# Nanobody edits against MazF

The target is the mRNA interferase MazF from Clostridia.

Target sequence: MPAEIPRPGDIYRVSLEGTGHILRGPHYAVVVSDEPFNYLSTVVIVPLSTGARPATFRPELTFHGKVTRALPDQIRAVDKRRLKDFQGNVASTSFFMALQASLQDLLALN

Starting nanobody, numbered sequentially along the chain: QVQLQESGGGLVQPGGSLRLSCAASGDISSDMAMGWYRQAPGHQRELVAVKESGVIGAYTESVKGRFTISRDNARKMVYLQMNSLKPEDTAVYYCNADRYIVRYGRVYREDYWGQGTQVTVSS

A model of the two together, with the target as the first chain:
Amino acid sequence: MPAEIPRPGDIYRVSLEGTGHILRGPHYAVVVSDEPFNYLSTVVIVPLSTGARPATFRPELTFHGKVTRALPDQIRAVDKRRLKDFQGNVASTSFFMALQASLQDLLALN
Amino acid sequence: QVQLQESGGGLVQPGGSLRLSCAASGDISSDMAMGWYRQAPGHQRELVAVKESGVIGAYTESVKGRFTISRDNARKMVYLQMNSLKPEDTAVYYCNADRYIVRYGRVYREDYWGQGTQVTVSS
């Protein structure tokens, strides 16, 4: 059996790089790339933020006692080795379904 | 104590339409998602549609384009407009309000359920 491969819906802590309106610094993030692609060196994540403004494409969950929004508009690839502190998997939740619907809209995938 | 009450179920011919309504009473947090699940005999309950306040609705694949979820936060109502109904949509439909809480490697669900309303699609 292979070592732990990130799965869609996994939540990890990751230190993001960015400038301007691109998020930077430590954030929790949701893996949104499918498992076969997660054997590559990178995975695709959507950051979580407590400080972001509400939007029709930013679904919410309660994370460590705070209402927290997924930011599909900040989707990006990160090196798998930067994924730290696994926090659980949300793949089978209505939150993840809403996140996938938001990504479809944002990325013009119908 | 939170209570959810569905209405609008019934018998309909294939291709027909129904509109389900769900009224919430009690202390529903504004940050809870509201939605609809369904359960056919011999099957597990499945998510049909979900609507967070201020977020686009999300749907299971088999109902996309036919079902529309909408929500009236001021009246604490959620609706499911079901068009182009098929026999496989036959089920008890349950209203649900929930949120997900992530704490240190575990995912918890705080949820409330209605008693269900029967939808039967037959010729």
């Amino acid at each position: 059996m292979p070592a732990e491969i990130p799965r869609p819906g996994d939540i990890y802590r990751v230190s993001l790089e960015g400038t301007g309106h691109i998020l930077r610094g430590p954030h929790y993030a949701v893996v949104v790339s499918d498992e076969p692609f997660n054997y590559l060196s990178t995975v695709v994540i959507v950051p979580l933020s407590t400080g972001a403004r509400p939007a029709t494409f930013r679904p919410e969950l309660t994370f460590h006692g705070k209402v927290t929004r997924a930011l599909p508009d900040q989707i990006r690839a990160v090196d798998k080795r930067r994924l730290k502190d696994f926090q659980g998997n949300v793949a089978s939740t209505s939150f993840f379904m809403a996140l996938q619907a938001s990504l479809q809209d944002l990325l013009a995938l119908n | 104590q939170v209570q959810l009450q569905e209405s609008g179920g019934g018998l309909v011919q294939p291709g027909g339409s129904l509109r389900l309504s769900c009224a919430a009473s009690g202390d529903i947090s504004s940050d809870m998602a509201m939605g609809w699940y369904r359960q056919a005999p011999g099957h597990q309950r499945e998510l049909v549609a979900v609507k967070e306040s201020g977020v686009i609705g999300a749907y299971t694949e088999s109902v996309k384009g036919r079902f529309t979820i909408s929500r009236d936060n001021a009246r604490k109502m959620v609706y499911l407009q079901m068009n182009s109904l098929k026999p496989e949509d036959t089920a008890v439909y349950y209203c649900n309000a929930d949120r997900y809480i992530v704490r240190y490697g575990r995912v918890y669900r705080e949820d409330y359920w209605g008693q269900g309303t029967q939808v039967t699609v037959s010729s």

All structures and effects on binding below are computed predictions, presumably reasonable but not measured.

1. V50Y and V102I edit two binder valines: V50 in CDR2 rests on target S94, while V102 in CDR3 contacts target L61, F63 and Q87 and pairs its backbone with target T62 and H64. Swap in both and the predicted binding ends up far weaker than that of the incumbent, the starting design. The variant cannot be placed reliably. Either larger side chain may crowd its site.

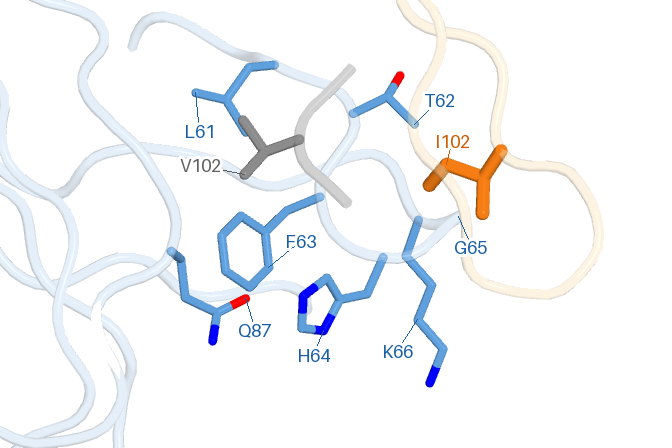
V102I overlaid on the incumbent's pose, with the old side chain gray, the new one orange and target residues, including L61, F63 and Q87, blue. Only one of the repeated predictions is pictured each time, with dashes for its possible hydrogen bonds; the description keeps to bonds found in a majority of the models.

2. Y104S replaces a CDR3 tyrosine that lies against target H64. Benchmarked against the incumbent, the variant ranks far lower for predicted binding. No dependable pose emerges, so it is unclear whether losing the ring contact is the cause.

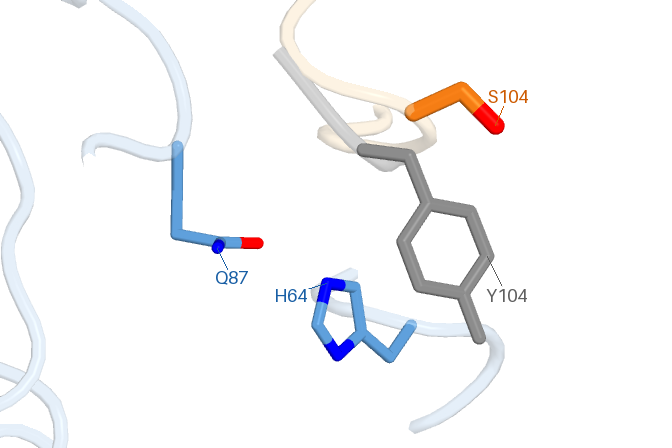
Y104S with target H64 and Q87.

3. I56S and G57W alter neighbors in CDR2. Binder I56 touches target T56, A101 and D105 and shares a backbone hydrogen bond with that threonine; binder G57 grazes target A101. Applied together, the edits are predicted to be highly detrimental to binding. The pose is uncertain, and either lost hydrophobic packing or added bulk beside the target helix could be responsible.

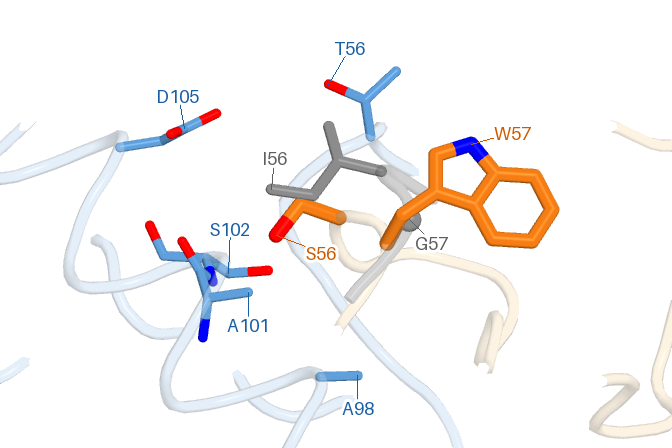
I56S and G57W overlaid on the incumbent's pose, with target T56, A101 and D105.

4. Two changes are made: S29F, at a CDR1 position with no steady target contact, and R103D, at a CDR3 position that brushes target H64. The predicted outcome for binding is an improvement, and this variant becomes the incumbent. Neither residue gains a contact, though binder G105 now hydrogen bonds to target Q87 in a way that no longer joins the two backbones. The contacts do not explain the gain, and neither edit can be credited alone.

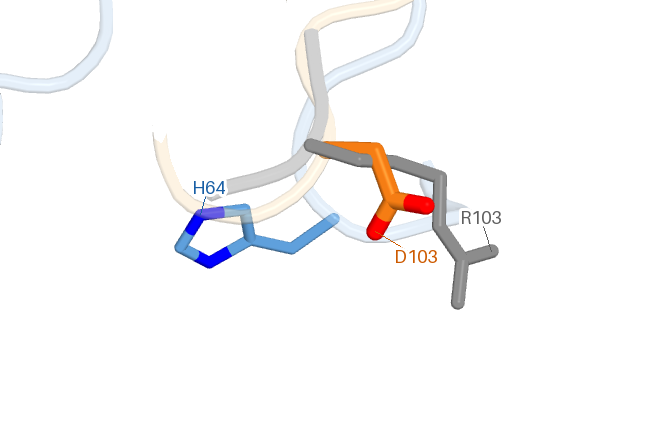
R103D with target H64.

5. G57L enlarges the binder glycine near target A101, and V107D replaces a CDR3 valine resting on target G88 and V90. The predicted interface is likely far worse than the incumbent's. No reliable placement is found. Burying a carboxylate at a valine's site may be costly, or position 57 may lack room for leucine.

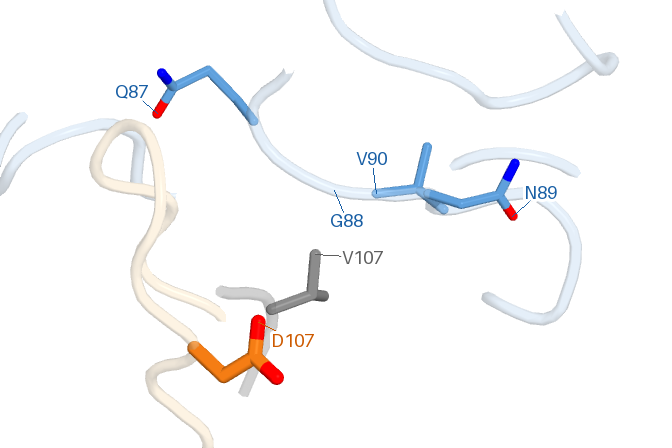
V107D overlaid on the incumbent's pose, with target G88 and V90.

6. Y59R replaces a CDR2 tyrosine in marginal contact with target M97. Swap in arginine and the nanobody ends up a much weaker predicted binder. Its pose is unresolved. So slight a contact hardly explains the loss, which suggests that the ring may support the nanobody's own structure.

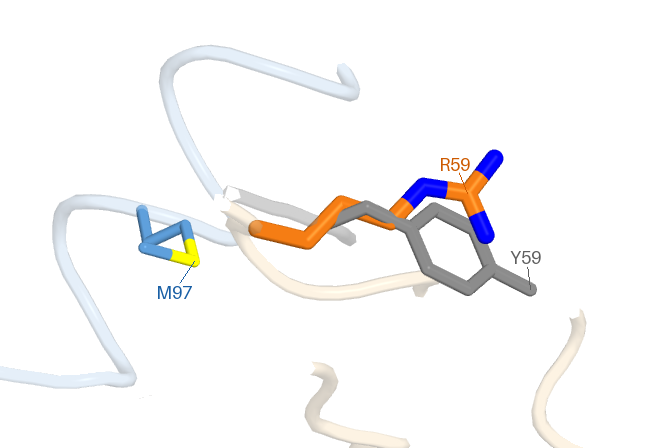
Y59R overlaid on the incumbent's pose, with target M97.

7. D98N neutralizes a CDR3 aspartate that hydrogen bonds to target S94. Compared with the incumbent, the variant ranks far lower for predicted binding. There is no trustworthy pose to inspect. Asparagine is nearly the same size, so the carboxylate probably matters, through its charge or its strength as a hydrogen bond acceptor.

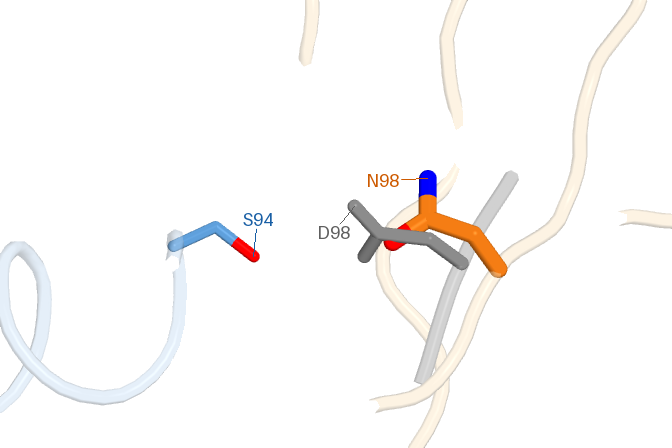
D98N with target S94.

8. I101W enlarges a CDR3 isoleucine that sits against target T62. Applied to this binder, the edit is predicted to be very harmful to binding. The complex is poorly defined. The indole may be too bulky where the flanking binder residues, Y100 and V102, pair with the target backbone.

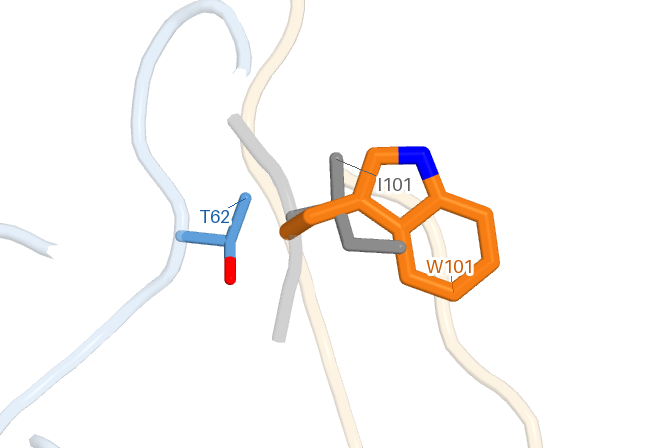
I101W with target T62.

9. CDR2 receives E52N and I56R. Binder E52 contacts target P59 and hydrogen bonds to the backbone of target E60, close to that residue's like charge; binder I56 lies on target T56, A101 and D105. The predicted outcome for binding is a decline. Binder N52 touches target A98 instead, and binder V50 gains target M97. Binder R56 forms a salt bridge with target D105 and a hydrogen bond to target N110, but loses target T56. The new bonds apparently do not repay the lost hold on target T56, P59 and E60.

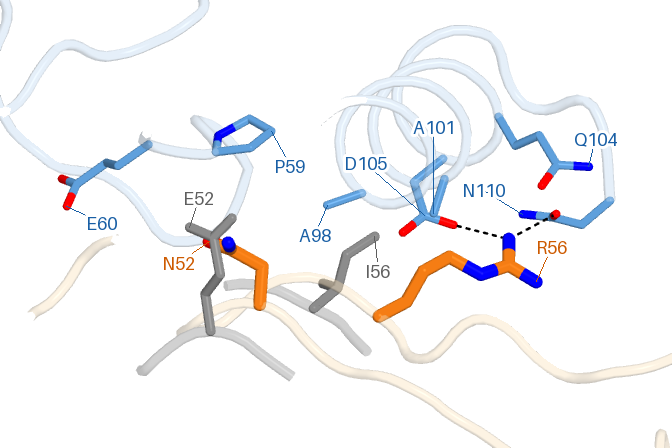
E52N and I56R with target P59, E60, A98, D105 and N110.

10. G54E replaces a CDR2 glycine whose backbone bonds to that of target T56, and I101T replaces the binder isoleucine on target T62. The modelled interface is likely much worse than the incumbent's. The nanobody adopts a different pose, in which neither new residue has a steady contact. CDR2 may need glycine's flexibility, or threonine may be too small and polar for position 101.

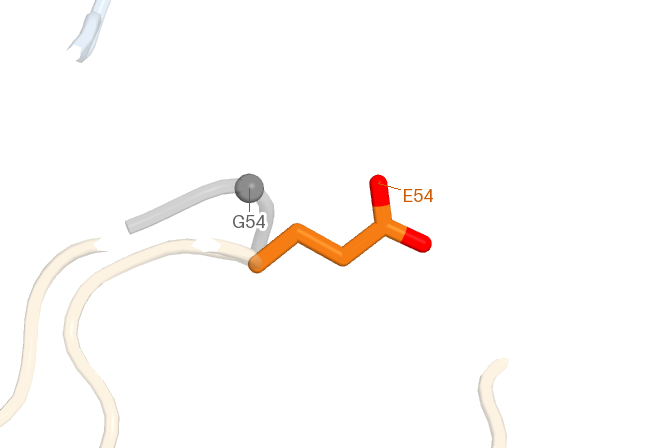
G54E with the incumbent overlaid on the variant's pose and no target residue near enough to draw.

11. D98E lengthens the binder acid that hydrogen bonds to target S94. Swap in glutamate and the nanobody ends up a stronger predicted binder, making this the incumbent. The bond to target S94 persists, binder A58 gains target A98, and framework K64 hydrogen bonds to target Q104, while binder V102 loses target Q87. The extra methylene may let the nanobody settle better along the helix while keeping the carboxylate that asparagine lacks.

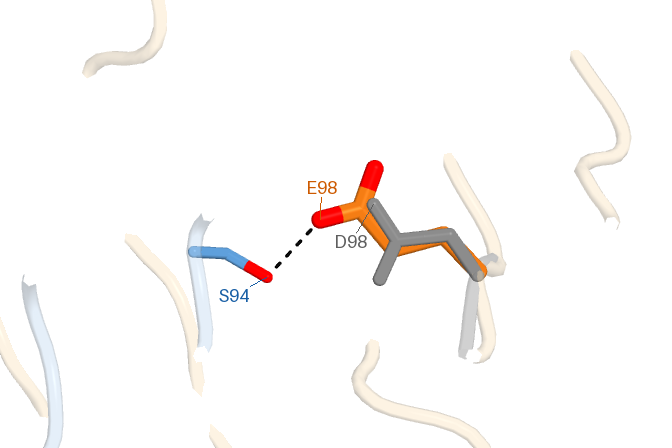
D98E with target S94.

12. Y104R puts arginine in place of the binder tyrosine on target H64. Benchmarked against the incumbent, the variant ranks about equally for predicted binding and is not carried forward. The arginine only skims target H64 and Q87, suggesting that the ring's packing is dispensable, despite the serine result.

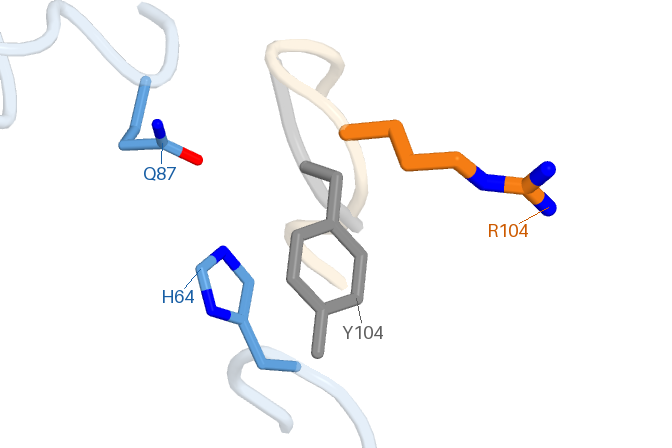
Y104R with target H64 and Q87.

13. Y59P replaces the binder tyrosine that lightly touches target M97. Applied to the incumbent, it is predicted to be severely detrimental to binding. No clear pose results. Like arginine, proline removes a ring that may support the fold, and it also restricts the backbone.

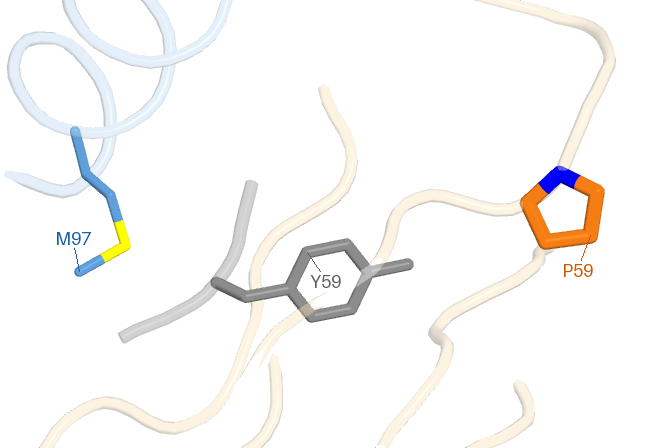
Y59P overlaid on the incumbent's pose, with target M97.

14. The edit V102T is made where the binder contacts target F63 and pairs its backbone with target T62 and H64. The predicted outcome for binding is a steep decline. The variant's placement is uncertain. Threonine keeps valine's shape but trades a methyl for a hydroxyl, so the site probably needs a nonpolar side chain.

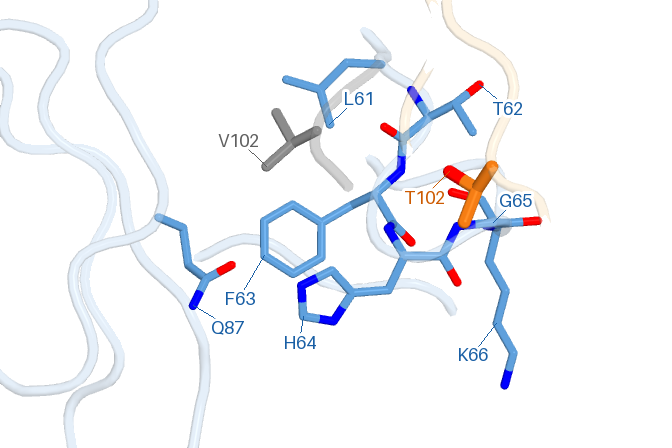
V102T overlaid on the incumbent's pose, with target T62, F63 and H64.

15. E52V removes the binder glutamate at target P59 and E60, and E98D shortens the binder acid bonded to target S94. The predicted interface is likely far worse than the incumbent's. Binder D98 keeps its bond, but V52 touches target A98 instead. In CDR1, S30 and D31 pick up target E60, and D31 also reaches target L61; binder L47 and V50 lose target S94, and binder V55 loses target P59. Undoing D98E probably costs something, as may valine's inability to hydrogen bond through its side chain.

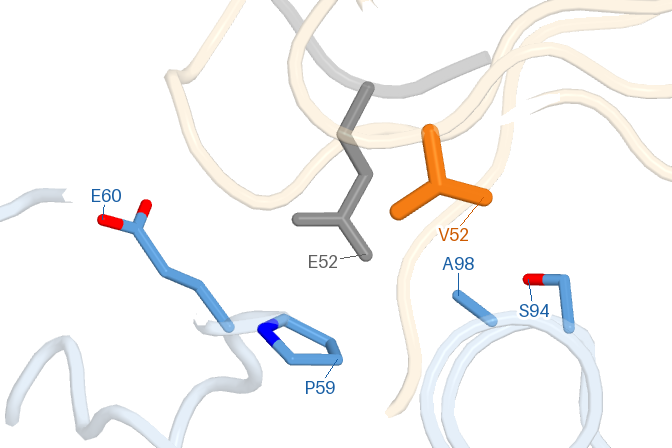
E52V with target P59, E60, S94 and A98.

16. Y104G removes the binder side chain lying on target H64. Swap in glycine and the predicted binding ends up stronger, so the edit is kept. Binder G104 has no steady target contact; binder V102 regains target Q87, while binder G105 loses its hydrogen bond to it. Glycine may ease a CDR3 turn. The contacts do not explain why serine, tried on an earlier incumbent, fares so much worse than glycine or arginine.

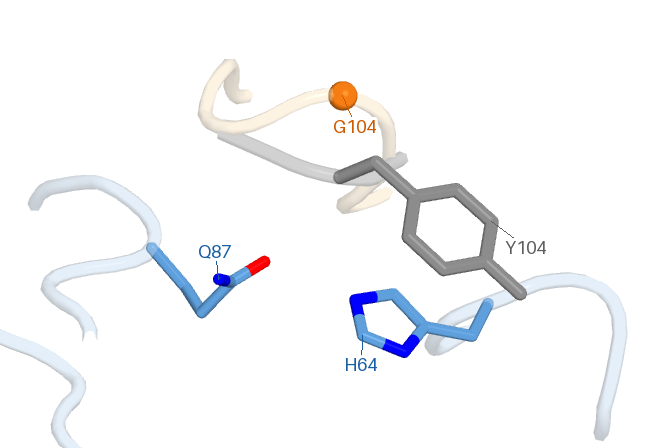
Y104G with target H64 and Q87.

The best design carries S29F, D98E, R103D and Y104G. Its interface is confidently modelled, and its predicted binding is far better than the starting design's.

Final sequence: QVQLQESGGGLVQPGGSLRLSCAASGDIFSDMAMGWYRQAPGHQRELVAVKESGVIGAYTESVKGRFTISRDNARKMVYLQMNSLKPEDTAVYYCNAERYIVDGGRVYREDYWGQGTQVTVSS

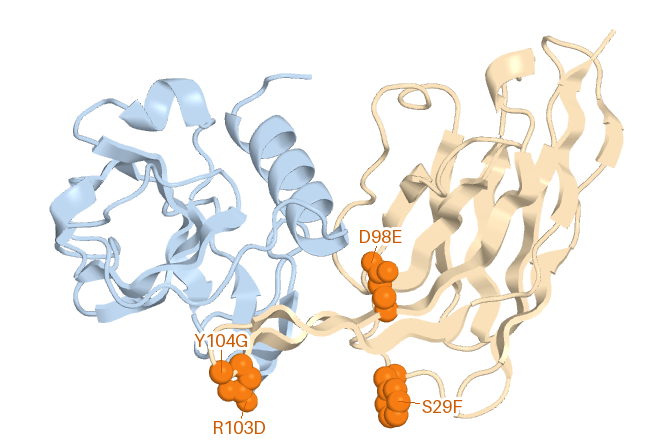
The final complex, with the target pale blue, the binder pale orange and the side chains that differ from the start as orange spheres.

Against MazF, the predictions favor a CDR3 that pairs its backbone with target T62 and H64 through binder Y100 and V102. Modest nonpolar side chains suit binder positions 101, 102 and 107, although the evidence at 107 comes from a paired edit. Binder position 98 does best with a carboxylate facing target S94, preferably glutamate. Position 104 needs no target contact, and glycine is the best residue tried there. Binder F29 and D103 are supported only as a pair.

In CDR2, the predictions favor keeping E52 at target P59 and E60, glycines at 54 and 57, and hydrophobic I56 between target T56 and the helix, all inferred from paired edits. Binder L47, V50 and A58 supply nonpolar contacts along target S94, M97 and A98. The binder edits to avoid are arginine or proline at 59, a neutral amide at 98, a bulky ring at 101, a hydroxyl at 102 and serine at 104.